Q: How does a nanobody grip a largely helical surface where hydrophobic side chains, which favor burial, sit among polar groups that need hydrogen-bond partners? The site belongs to the twitching motility protein PilT from Bacteroidota.

The target sequence is: MNGRFLLDTNAVIGLLSGNAALLQLLKGAKWIGISVIVELEFLSFPQLSDSDAKLFAQFKSRVETISLDSTNEDLLQNIVRIRQKSKIKLPDAIIAATAMNENAALVSNDVSFNRIDHLNLLTF

The starting nanobody is: EVQLVESGGGLVQAGGSLRLSCAASGSISDLNVMGWYRQAPGKQRVVVASILRSGIADYSNSVKGRFTISRDNAKNTVYLQMNSLKPEDTAVYYCWLRLGFWEQYWGQGTQVTVSS

A model of the two together, with the target as the first chain:
Amino acid sequence: MNGRFLLDTNAVIGLLSGNAALLQLLKGAKWIGISVIVELEFLSFPQLSDSDAKLFAQFKSRVETISLDSTNEDLLQNIVRIRQKSKIKLPDAIIAATAMNENAALVSNDVSFNRIDHLNLLTF
Amino acid sequence: EVQLVESGGGLVQAGGSLRLSCAASGSISDLNVMGWYRQAPGKQRVVVASILRSGIADYSNSVKGRFTISRDNAKNTVYLQMNSLKPEDTAVYYCWLRLGFWEQYWGQGTQVTVSS
Repeated sequence: MNGRFLLDTNAVIGLLSGNAALLQLLKGAKWIGISVIVELEFLSFPQLSDSDAKLFAQFKSRVETISLDSTNEDLLQNIVRIRQKSKIKLPDAIIAATAMNENAALVSNDVSFNRIDHLNLLTF
Repeated sequence: EVQLVESGGGLVQAGGSLRLSCAASGSISDLNVMGWYRQAPGKQRVVVASILRSGIADYSNSVKGRFTISRDNAKNTVYLQMNSLKPEDTAVYYCWLRLGFWEQYWGQGTQVTVSS
């Protein structure tokens, strides 16, 4: 492992909640990131409290948030390819492509990601 | 000072149910997470479930589908409904509260014993 981890929304929830297995998995990480899609999914929870939004903001200040930028042609092409081949939902394709483009393991318990070739998936 | 008072542990046969409660008192800011950890004999303390103030919950894989965590923010109380209990669920269960990212508080623990 290269110490680079990209977290999906459920992994972020687990980390914010103090999940010890996640903390141990990420111990010694050289880089931790999220897709901007994960930020949007978390902040869009119905009735999200101000305190939970603050907790997320503190987490976000410690990690890299990867934008979906139209000038990043490699990322956009990989998202399209994953969608065409695996029939996975667009948000998941963005998250998976982001992990691959960042040379990072995707940390997720969503087994639907197993359908994506060459994705390094780590469960927790 | 924060104090956590657990209740609801005990002895139950496999397949049975228990409900744990934990009331937190003292100076509790809204920026908090509540949950339950457990420690089986000879093992380290591990997370069972936790819940954000919004009701967003996280579960360990070993309890997902069988346990349900909930909270009452007005009472600063967290609950753990434990169904379909198995002997491997036998442990001391600790109520847990985290303020922000750093301040952790623990209850004294309540024994849950599941006999076969």

A: It has to match both shape and polarity. The structures and binding effects here are all computed predictions, with no experimental measurement behind them. Numbering is sequential along each chain and follows no antibody scheme. Each design is compared with the best so far, called the reference.

Q: What does V33I do? In the binder's CDR1, V33 rests against target S17.

A: The predicted effect is negative, so valine stays. No reliable pose emerges, leaving the cause unclear; the extra methyl group may fit poorly in these surroundings.

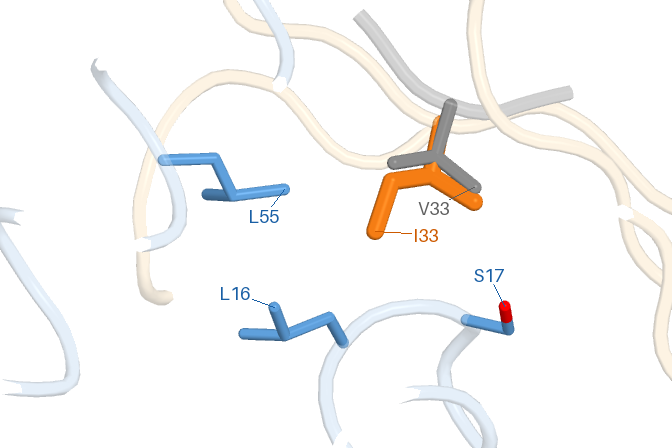
V33I near target L16, S17 and L55, with the old side chain gray, the new one orange and target residues blue. In every panel, a dashed line is a polar contact in that particular model; the text counts only contacts that most of the models share.

Q: I56 in CDR2 lies against target I13 and F45. What about I56T?

A: The modelled interface deteriorates sharply, and the binder cannot be placed with confidence. A smaller, polar threonine probably covers that hydrophobic patch poorly.

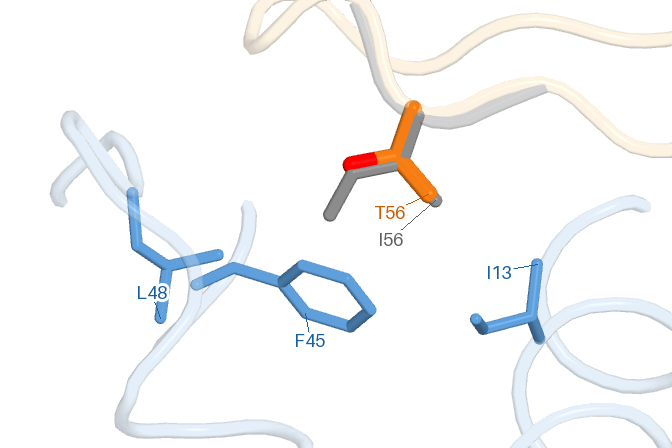
I56T, laid onto the earlier design's pose, with target I13, F45 and L48.

Q: And L52F, where the CDR2 leucine touches target F42 and D52?

A: The interface improves in the model, making this the reference. F52 keeps both neighbors and reaches target L16 and L55, suggesting that the ring fills a hydrophobic space more completely. Binder S54, D58 and W96 gain packing, although S50 and S54 give up some hydrogen bonding.

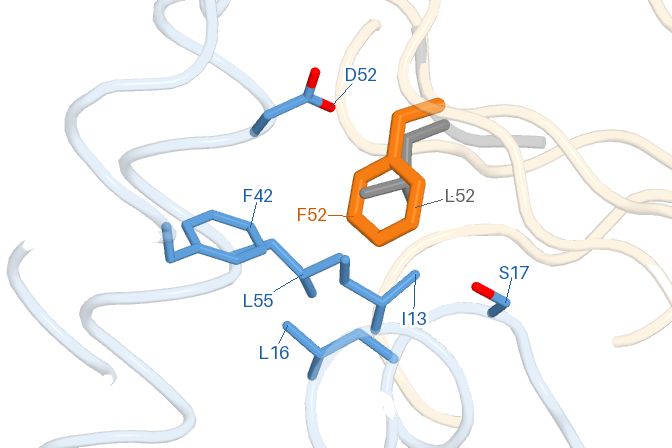
L52F among target I13, L16, S17, F42, D52 and L55.

Q: D30 in CDR1 hydrogen-bonds through its backbone to target S51. How does D30Q fare?

A: The predicted effect is about neutral, and the reference stands. Q30 makes the same bond, which presumably depends little on the side chain.

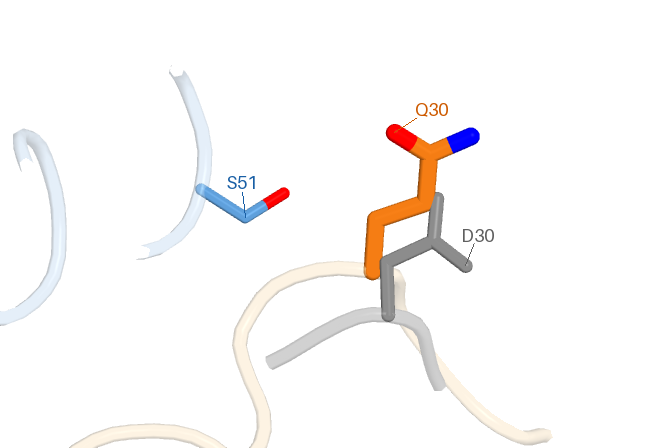
D30Q beside target S51.

Q: R98 in CDR3 contacts target L16 and hydrogen-bonds to its backbone. What follows from R98W?

A: A strongly negative predicted effect, with no dependable pose. A rigid indole probably cannot reach that backbone as a long, flexible donor does.

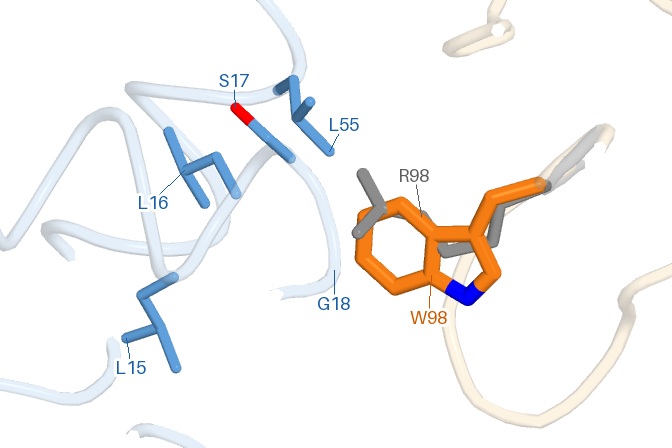
R98W, laid onto the earlier design's pose, with target L15, L16, S17, G18 and L55.

Q: What about D30N+L31K+S54N? D30 bonds to target S51, L31 in CDR1 touches target S51 and L55, and S54 in CDR2 sits against target L48 and S49 while bonding to D52.

A: The modelled interface deteriorates greatly. The pose is uncertain, and no single mutation can be blamed. Asparagine might crowd the serine's niche, or lysine might bring charge too near target L55.

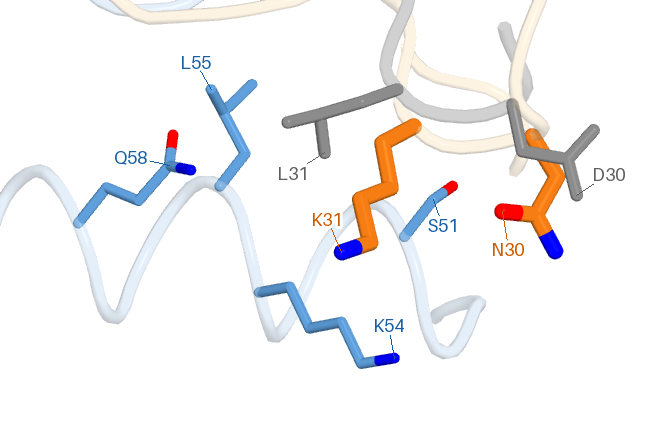
D30N+L31K with target S51, K54, L55 and Q58.

Q: And L31N+R53S+I56F? L31 meets target S51 and L55, the backbone of R53 in CDR2 bonds to target D52, and I56 covers target I13 and F45.

A: The predicted effect is heavily negative. There is no trustworthy pose to explain it, though phenylalanine may be too bulky at 56, or asparagine may sacrifice packing at 31.

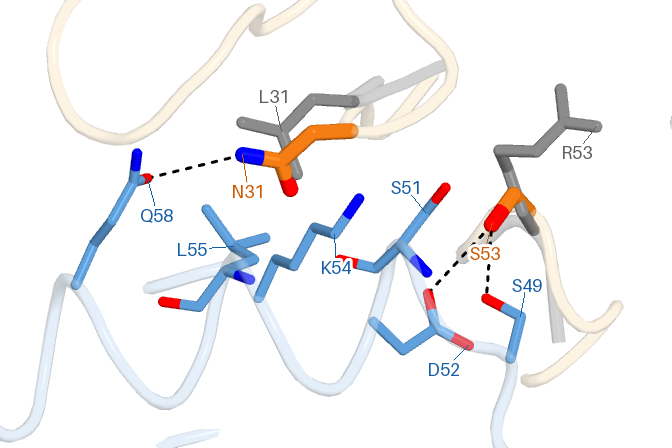
L31N+R53S with target S49, S51, D52, K54, L55 and Q58.

Q: How does R53S+D58Y+F101L compare? R53 has that backbone bond, D58 in CDR2 touches target I13, and F101 in CDR3 leans on target L55, Q58 and R62.

A: The modelled interface improves greatly, and all three mutations join L52F in the reference. S53 keeps the backbone bond and adds hydrogen bonds to target S49, S51 and D52. Y58 spreads over target I13, G14 and S17 and bonds to N19. L101 touches target L55 and Q58, bonding to the latter through its backbone. Binder N32 and Y37 also gain contacts as D30 and L31 lose theirs. A small hydroxyl plausibly suits the polar cluster, and a ring the open surface at glycine, but this design cannot apportion credit.

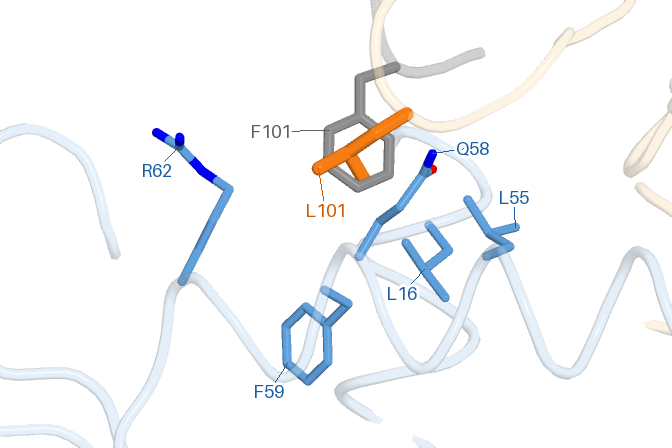
F101L with target L16, L55, Q58, F59 and R62.

Q: I56 now contacts target I13, F42 and F45. What does I56L do?

A: Its predicted effect is strongly negative, and the pose is unresolved. Leucine matches isoleucine in size and hydrophobicity, so the patch appears to select for branching as well.

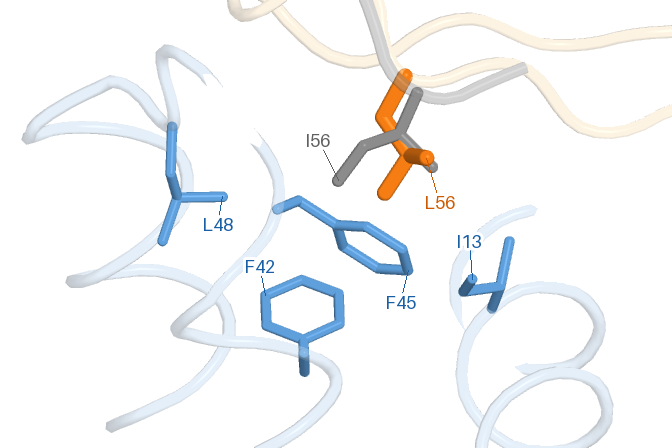
I56L with target I13, F42, F45 and L48.

Q: What about L31I+R98F+W102F? L31 only grazes target S51, R98 bonds to the target L16 backbone, and W102 in CDR3 lies against target R62.

A: The model shows a large deterioration and no settled placement. Phenylalanine's side chain cannot donate the hydrogen bond at 98, a plausible cause, though the other mutations may contribute.

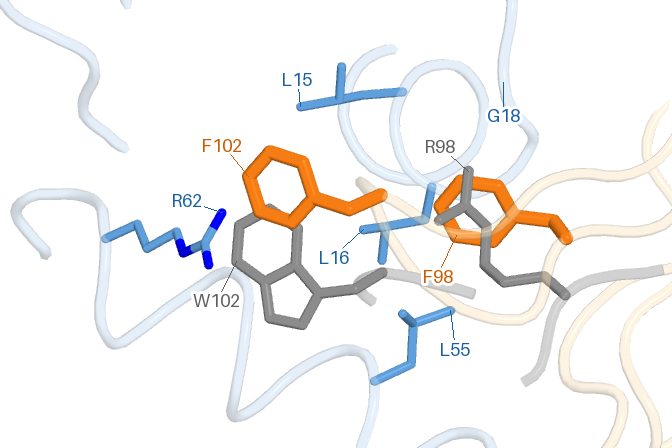
R98F+W102F with target L15, L16, G18, L55 and R62.

Q: And D30P+S53H+L101V? D30 brushes target S51 and K54, S53 bonds to target S49, S51 and D52, and L101 meets target L55 and Q58.

A: The predicted effect is very negative. P30 makes a backbone bond to target S51, but H53 lacks the side-chain bond to target D52, and V101 retains only packing against target Q58. Binder L31 gains contacts while N32 loses them. The losses at 53 and 101 may matter, but neither is isolated.

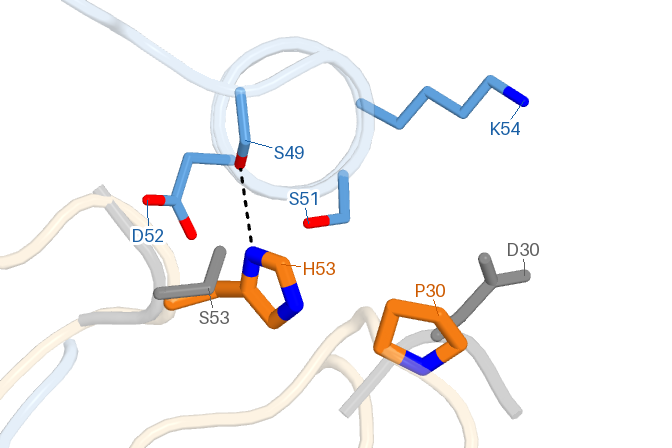
D30P+S53H with target S49, S51, D52 and K54.

Q: N32 in CDR1 touches target S51 and L55 and bonds to the S51 backbone. What happens with N32W?

A: The modelled interface deteriorates severely. W32 lies against target K54, L55 and Q58 without the hydrogen bond. Its bulk may sit awkwardly there, though the contacts alone do not explain so large a drop.

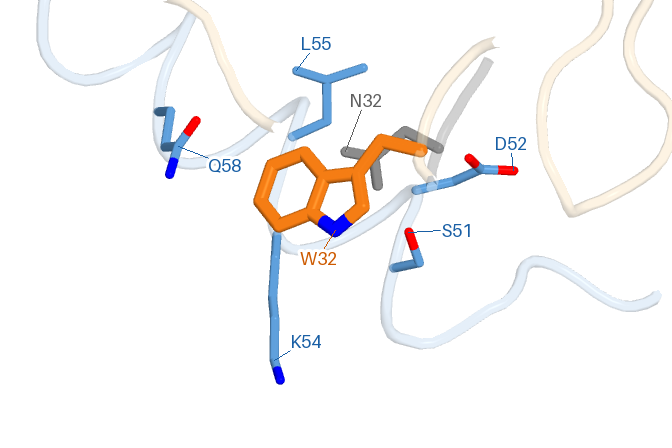
N32W with target S51, D52, K54, L55 and Q58.

Q: Y58 covers target I13, G14 and S17 and bonds to N19. What does the reversal Y58D show?

A: A large negative effect in the prediction. D58 touches only target I13, and binder Y37 loses its bond to the target S17 backbone, while CDR1 contacts shift from N32 to D30 and L31. This isolates the tyrosine as important, probably for both its broad ring and its hydroxyl.

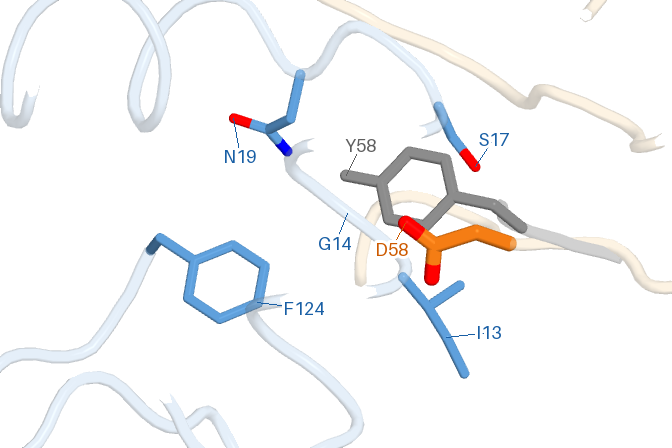
Y58D with target I13, G14, S17, N19 and F124.

Q: How about S50K+S54G+W102K? S50 in CDR2 bonds to target S17, S54 touches target L48 and bonds to S49 and D52, and W102 rests on target R62.

A: The modelled interface deteriorates steeply, leaving no credible pose. Each mutation could contribute: K50 needs more room, G54 has no hydroxyl, and K102 puts positive charge near an arginine.

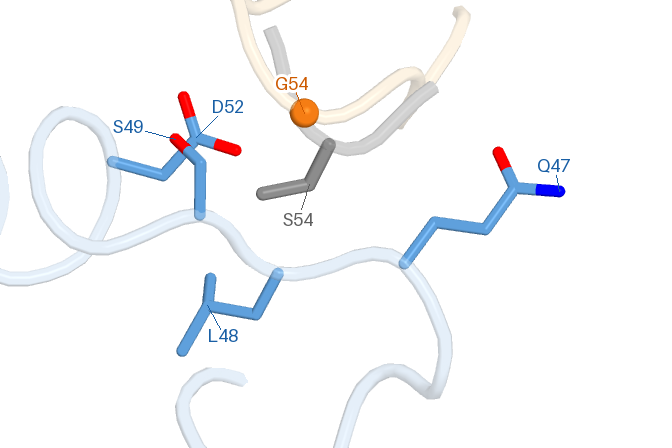
S54G with target Q47, L48, S49 and D52.

Q: In the current reference, V33 just skims target L55. What does V33I do here?

A: The predicted effect is positive, and I33 is carried forward. It nestles against target L16 and L55, while binder D30 and L31 regain contact with target S51 and N32 loses contacts. F52 also loses its contact with target I13. The same mutation is unfavorable in the starting design, so the intervening changes probably alter the space available to it.

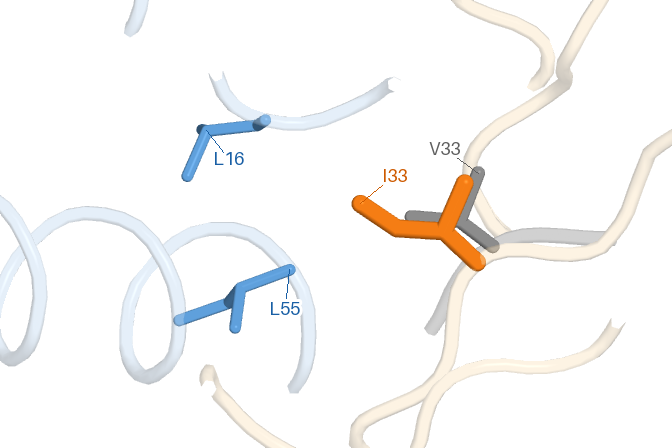
V33I with target L16 and L55.

Q: And A57T+R98K+L99Q? A57 in CDR2 scarcely reaches target I13, R98 touches target L16 and bonds to its backbone, and L99 in CDR3 has no consistent target contact.

A: The modelled interface improves, giving a new reference. K98 keeps the hydrogen bond without the packing, T57 remains marginal, and Q99 still has no steady partner. F52 regains target I13, while binder D30 and V47 lose some packing. These contacts do not clearly explain the gain, but lysine seems to serve as the flexible donor.

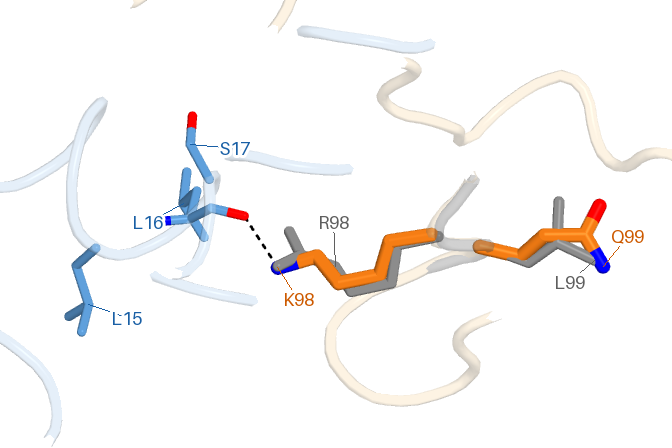
R98K+L99Q with target L15, L16 and S17.

Q: Which design is best overall?

A: That one, carrying V33I+L52F+R53S+A57T+D58Y+R98K+L99Q+F101L. Its modelled interface improves greatly over the start and is predicted with confidence.

Its sequence is: EVQLVESGGGLVQAGGSLRLSCAASGSISDLNIMGWYRQAPGKQRVVVASIFSSGITYYSNSVKGRFTISRDNAKNTVYLQMNSLKPEDTAVYYCWLKQGLWEQYWGQGTQVTVSS

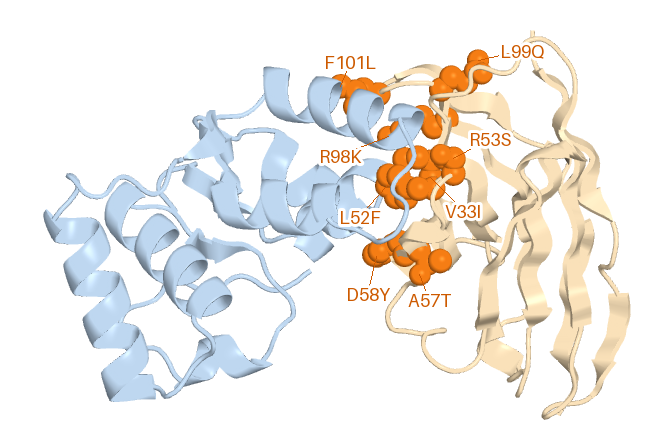
The whole final complex, with the target pale blue, the binder pale orange and side chains that differ from the start as orange spheres.

Q: What does this target want from a binder?

A: The predictions favor an interface centered on CDR2. For packing, they favor phenylalanine at 52 against target L16, F42 and L55, isoleucine at 56 against target I13, F42 and F45, and tyrosine at 58 over target G14, S17 and N19. Isoleucine at 33 helps only in a suitable background.

For polar contacts, the favored design has serine at 50 facing target S17, serines at 53 and 54 around target S49 and D52, and a flexible donor, lysine or arginine, at 98 for the target L16 backbone. Binder L101 and W102 cover the helix around target Q58 and R62. Evidence for the serines and those last two positions comes only from combined mutations.

The predictions disfavor threonine or even leucine at 56, aspartate at 58, tryptophan at 32 and aromatic rings at 98.